# Substitutions in a minibinder against a YHS domain-containing protein

The target is a YHS domain-containing protein from Actinomycetes.

Target sequence: MAAPEFDGKCAFALSLGPASKAPAGKPEHALEIDGKTYYFSGAVPKFLFRLIPGSRERADRRWTAG

Starting minibinder: MPENFESMSDDELEALLFRYVARFNEAVAAKDKSPEAKRLAEAIIEIRELLFERPIAKHGDDLSADMIKAAREDLEEAFEEMLRRYREALNS

Predicted complex (target, then binder):
């Protein structure tokens, strides 16, 4: 079983703010990109993550840089 | 504009958005100076704004006002980057 990115925190929330404020994502709201799995707190965050360019890169930066 | 994006479903808009982005990227890479790239950029902006606002209007209680503001700022930055690429292609 592949572990989700960001310890399962909502990737959309992490794209917008610090990891300490990102809620847990849910496996039923998952997205797989380039072999990586992202969880989301709901369908709207998942959809907006796909819609807004650069969201994955911003989430990665916040996760690694703090 | 002859297209009425406001009457289209989210699925239809998303499919159209994907095609318009691909065509816009092709036009910029080819340094196409016709008005097509400008029309594509305008349509992409309009479609993304609709797809941003519709789910928030229906289900916005999943997101705080601060999160919505931050997401809108990220979307606007993406628009500015797209327009920068367009202007660079015109001036090359």
């Amino acid at each position: 079983m592949a572990a989700p990115e960001f310890d399962g925190k909502c990737a959309f929330a992490l794209s917008l703010g610090p990891a300490s404020k990102a809620p847990a994502g849910k496996p039923e709201h998952a997205l797989e990109i380039d072999g990586k799995t992202y969880y989301f707190s709901g369908a709207v965050p998942k959809f907006l993550f796909r819609l807004i360019p650069g969201s994955r890169e911003r989430a990665d930066r916040r996760w690694t840089a703090g | 504009m002859p297209e009425n994006f406001e009457s289209m479903s989210d699925d239809e808009l998303e499919a159209l958005l994907f095609r318009y982005v691909a065509r816009f990227n092709e036009a910029v890479a080819a340094k196409d100076k016709s008005p097509e790239a400008k029309r594509l950029a305008e349509a992409i902006i309009e479609i993304r704004e609709l797809l941003f606002e519709r789910p928030i209007a229906k289900h916005g209680d999943d997101l705080s006002a601060d999160m919505i503001k931050a997401a809108r700022e990220d979307l606007e930055e993406a628009f500015e980057e797209m327009l920068r690429r367009y202007r660079e292609a015109l001036n090359s």

All structures and outcomes described here are computed predictions, not laboratory measurements.

Trial 1 changes P to V at position 55, in the binder's second helix. The variant is predicted to bind better and becomes the working design. Proline lay against target V44 and F47, whereas valine meets F47 and L48. It plausibly suits this hydrophobic patch while restoring the backbone NH that proline denies a helix. Elsewhere, binder E14 reaches target F47 and binder L75 reaches target I52, while binder F52 leaves I52 and binder L63 leaves target F12.

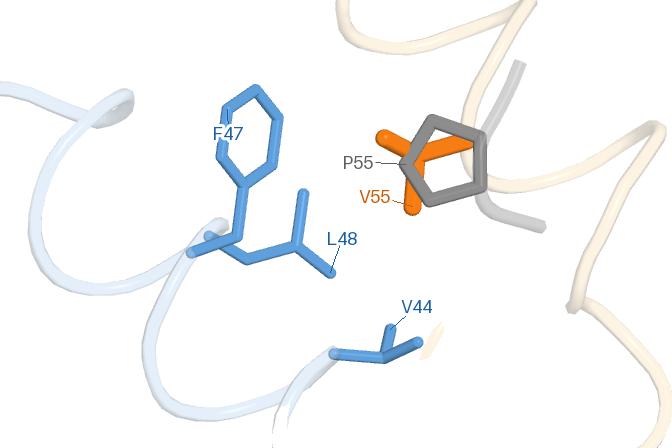
P to V at position 55 near target V44, F47 and L48, with the old side chain gray, the new one orange and target residues blue. In every panel, a dashed line is a polar contact in that particular model; a bond that most other predictions lack is treated as absent in the text.

Trial 2 combines E to L at position 14 with L to F at position 75. It ranks far worse, and the working design stands. E14, in the first helix, forms a salt bridge with target R50, which leucine cannot do. L75, in the third helix, rests on target I52, where phenylalanine may be too bulky. The variant cannot be placed reliably on the target, so both explanations are inferences.

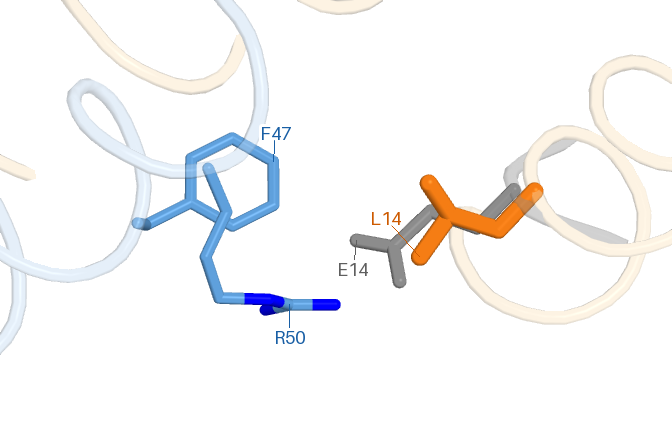
E to L at position 14, overlaid on the earlier design's pose, with target F47 and R50.

Trial 3 makes V to I at position 55 and L to A at position 75. The pair comes out far behind in the prediction, has no dependable binding mode and is dropped. Isoleucine adds bulk where valine meets target F47 and L48, while alanine removes most of the side chain that reached target I52. Either could be responsible.

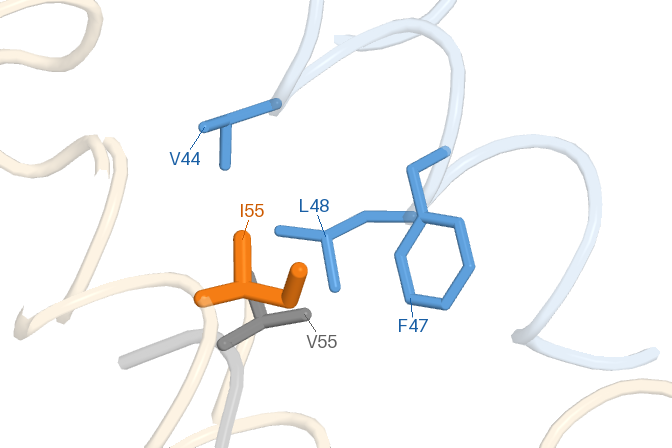
V to I at position 55, with target V44, F47 and L48.

Trial 4 introduces E to R at position 26 and D to Q at position 62. This design ranks better, and both substitutions are carried forward. Position 26, in the first helix, has no lasting contact with the target in either form, and position 62, in the second, only grazes target V44 before and after. The contacts do not explain the gain, though the binder's reduced negative charge might contribute.

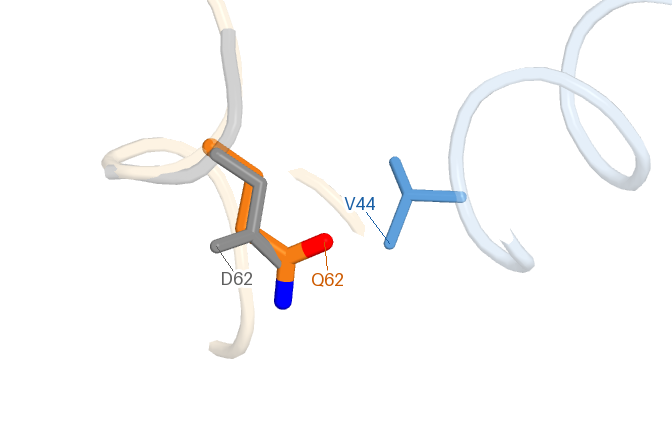
D to Q at position 62, beside target V44.

Trial 5 replaces L with G at position 75. The variant is predicted to bind far worse and is discarded, with no trustworthy placement on the target. Glycine removes the side chain that covered target I52 and also tends to destabilize helices. This substitution comes alone, so it shows that a change at 75 is enough to undo the modelled complex.

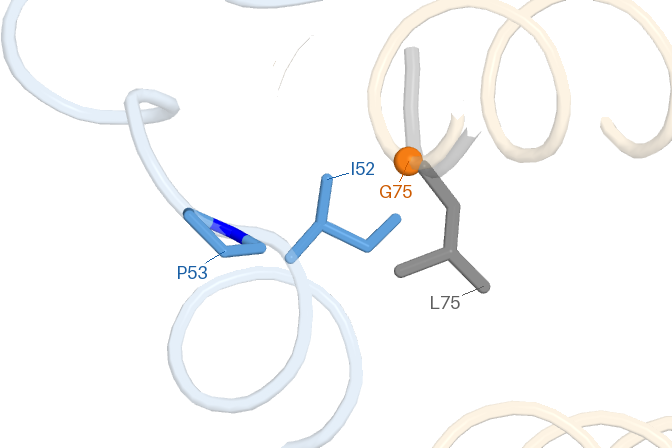
L to G at position 75, overlaid on the earlier design's pose, with target I52 and P53.

Trial 6 pairs F to L at position 52 with A to K at position 78. The result ranks far worse and is not kept. Binder F52, in the second helix, lies against target L48 and L51, and binder A78, in the third, against target P53. Leucine may underfill the first site, or lysine may crowd the second, but no reliable complex emerges to show which.

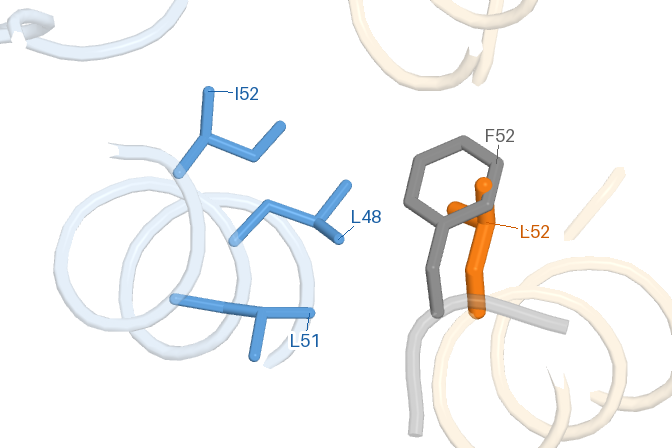
F to L at position 52, with target L48, L51 and I52.

Trial 7 changes D to A at position 74, in the third helix. The prediction comes out about level, so the working design keeps D74. Aspartate lies against target R58 and forms a salt bridge with it, while alanine merely brushes target L16, I52 and R58. Binder M67 also picks up target A13. The salt bridge appears dispensable, perhaps because pairing charges barely repays the cost of stripping water from them.

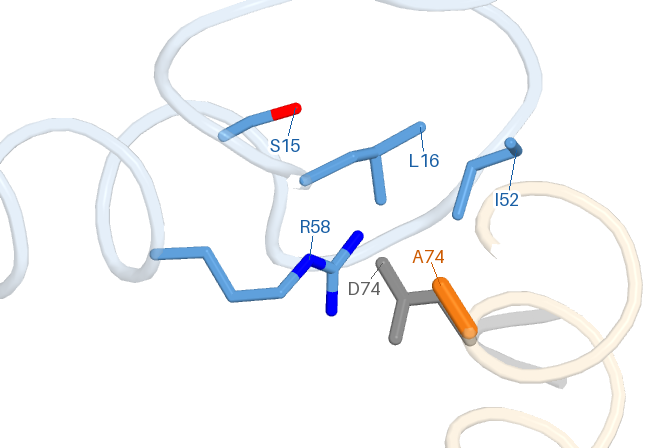
D to A at position 74, with target S15, L16, I52 and R58.

Trial 8 makes E to A at position 14 and R to P at position 48. It falls far behind in the prediction and is set aside, its binding mode uncertain. Alanine cannot pair with target R50. Binder R48 hydrogen-bonds to the backbone of target L51 and leans on L51 and P53. Proline would give up that bond and could distort the second helix.

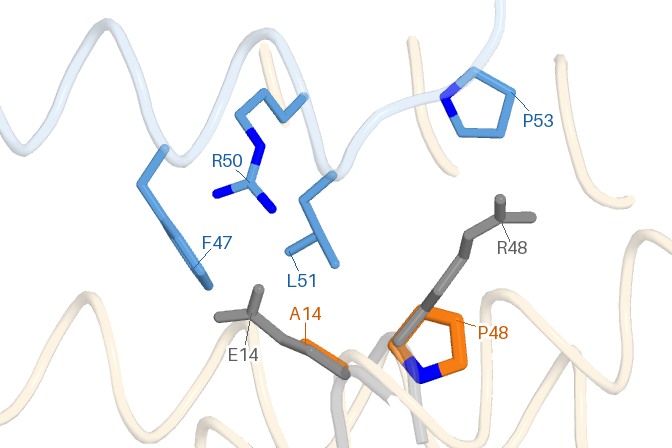
E to A at position 14 and R to P at position 48, overlaid on the earlier design's pose, with target F47, R50, L51 and P53.

Trial 9 substitutes L to Q at position 63 and M to E at position 67. This variant ranks far worse and is not adopted. Binder L63, in a loop, touches target V44, and M67, in the third helix, covers target F12 and L16. No dependable complex is predicted, probably because polar or charged groups are costly to bury against these nonpolar residues.

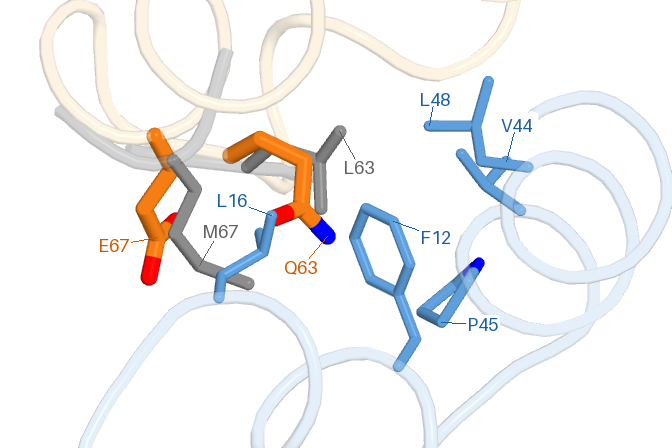
L to Q at position 63 and M to E at position 67, overlaid on the earlier design's pose, with target F12, L16, V44, P45 and L48.

Trial 10 combines L to K at position 17 with D to L at position 74. It is predicted to bind worse, leaving the working design unchanged. Position 17, in the first helix, only skims target L51 either way. L74 meets target I52 and R58 but forms no salt bridge. Binder R48 loses its hydrogen bond, binder F52 leaves target L51, and binder A70 leaves target L16. Since alanine was tolerated at 74, added bulk or the new lysine seems a likelier cause than the missing bridge.

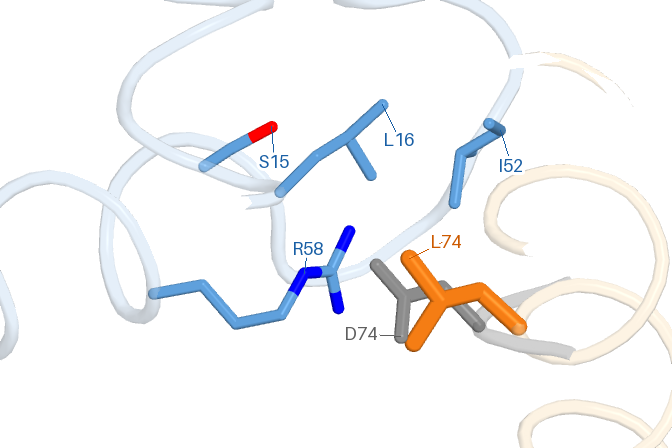
D to L at position 74, with target S15, L16, I52 and R58.

Trial 11 changes E to Q at position 14 and L to M at position 75. The pair ranks far worse and is discarded, with no reliable fit to the target. Both substitutions are conservative, but glutamine lacks the charge that pairs with target R50, and methionine offers target I52 a more flexible, unbranched chain. At least one of these positions appears very selective.

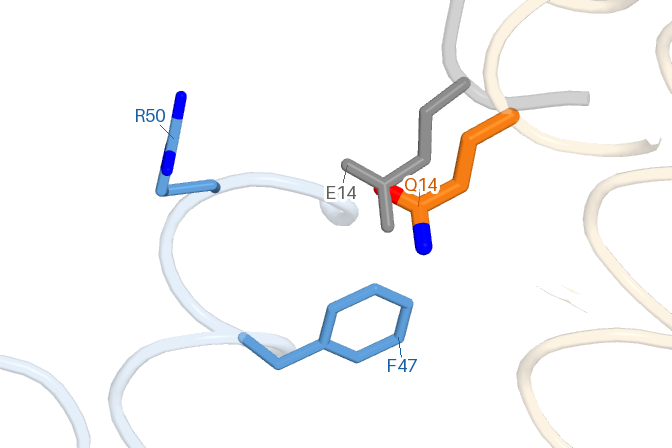
E to Q at position 14, with target F47 and R50.

Trial 12 makes A to K at position 70 and A to S at position 78, both in the third helix. It comes out ahead in the prediction and becomes the working design. The partners stay the same, with K70 on target L16 and S78 on target P53, so the contacts do not account for the gain. Lysine's hydrocarbon stem may cover L16 more fully, but neither substitution can be credited alone.

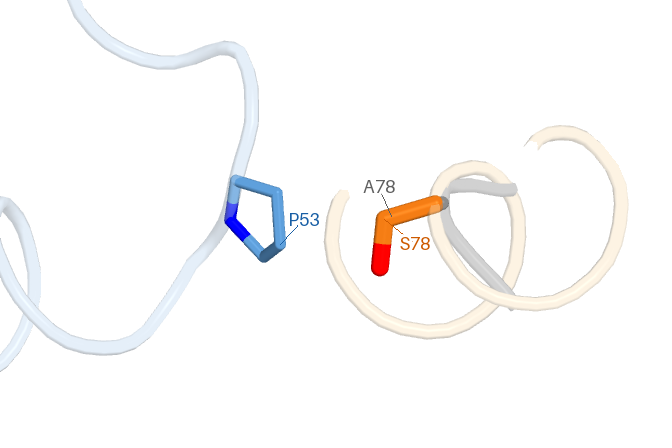
A to S at position 78, beside target P53.

Trial 13 pairs L to M at position 17 with F to W at position 52. The variant ranks worse and is dropped. M17 sits more firmly on target L51 than leucine did, but W52 loses that residue while keeping target L48. Binder E14 also slips off target F47. The larger ring may fit poorly, although methionine could share the blame.

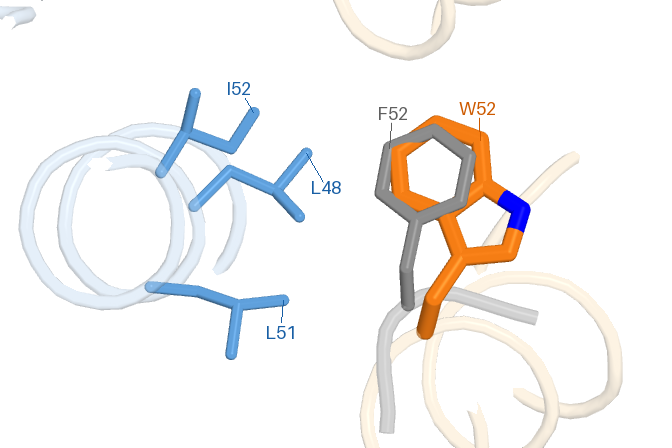
F to W at position 52, with target L48, L51 and I52.

Trial 14 makes V to P at position 55 and D to L at position 74. It is predicted to bind worse, so V55 and D74 stay. Proline trades target L48 for V44, and L74 touches target R58 without a salt bridge. Binder Q62 gains a hydrogen bond to the backbone of target V44, and binder L63 gains target F12 and P45. However, binder A71 loses F12 and binder L75 loses target I52. The outcome agrees with trial 1, though leucine may also contribute.

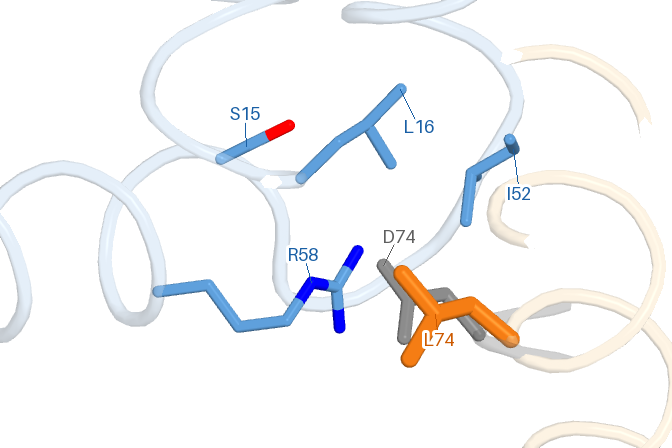
D to L at position 74, with target S15, L16, I52 and R58.

Trial 15 introduces E to V at position 14 and Q to V at position 62. The design comes out far behind in the prediction, lacks a credible binding mode and is not kept. V14 cannot pair with target R50, and valine is a relatively poor helix former at either site. Since Q62 only grazes target V44, position 14 is the stronger suspect.

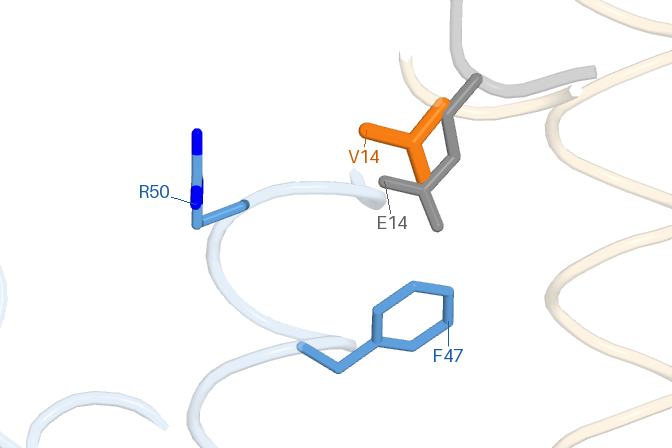
E to V at position 14, with target F47 and R50.

Trial 16 changes L to I at position 51 and A to Y at position 71. It ranks far worse, and neither substitution is retained. Binder L51, in the second helix, meets the target's own L51, and isoleucine would reshape that contact. Binder A71, in the third helix, sits against target F12, where tyrosine may find no room. With no reliable complex, the cause remains open.

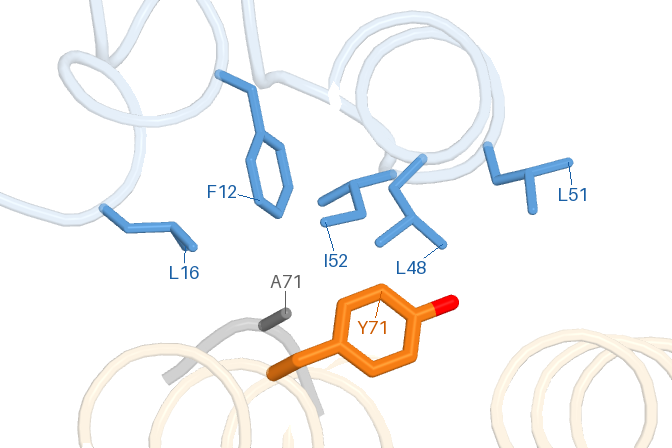
A to Y at position 71, with target F12, L16, L48, L51 and I52.

Trial 17 replaces M with E at position 82, in the third helix. The variant is predicted to bind worse and is set aside. Neither residue makes lasting contact with the target, yet binder E14 loses its salt bridge to target R50 and binder V55 loses target L48. The effect seems indirect, perhaps arising from altered helix packing or added negative charge.

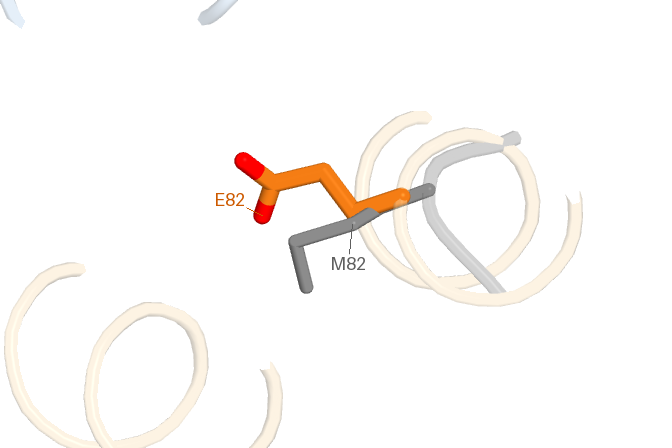
M to E at position 82, with no target residue close enough to be drawn.

The best design overall is that of trial 12, which carries V55, R26, Q62, K70 and S78. It ranks far better than the starting minibinder, and its interface is predicted with confidence.

Final sequence: MPENFESMSDDELEALLFRYVARFNRAVAAKDKSPEAKRLAEAIIEIRELLFERVIAKHGDQLSADMIKKAREDLEESFEEMLRRYREALNS

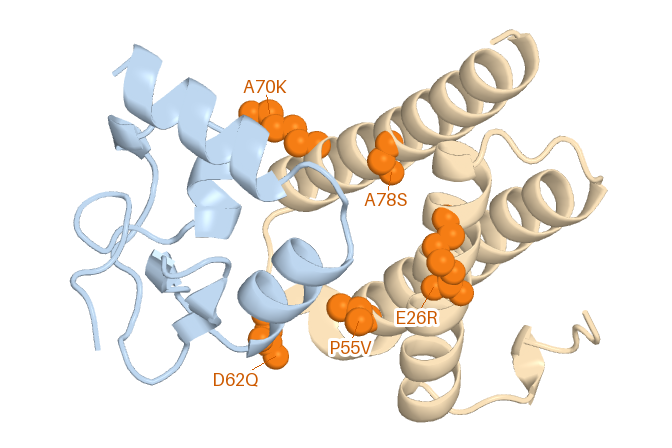
The final complex, with the target pale blue, the binder pale orange and side chains that differ from the start as orange spheres.

Against this target, the predictions favor closely fitted nonpolar side chains. Binder L51, F52 and V55 cover target F47, L48 and L51, while binder L63, M67 and a small A71 meet target V44, L16 and F12. Binder L75 holds target I52, and every variant replacing it ranks far worse. Alongside these, the predictions favor an acidic E14 facing target R50 and R48 bonding to the backbone of target L51, although neither is tested alone. K70 and S78 are favored as a pair, as are R26 and Q62, and position 74 accepts aspartate or alanine.

The predictions argue against proline at 55, glycine at 75 and glutamate at 82. Paired trials also suggest avoiding polar residues at 63 and 67, bulk at 71 and 74, and a change of size at 52.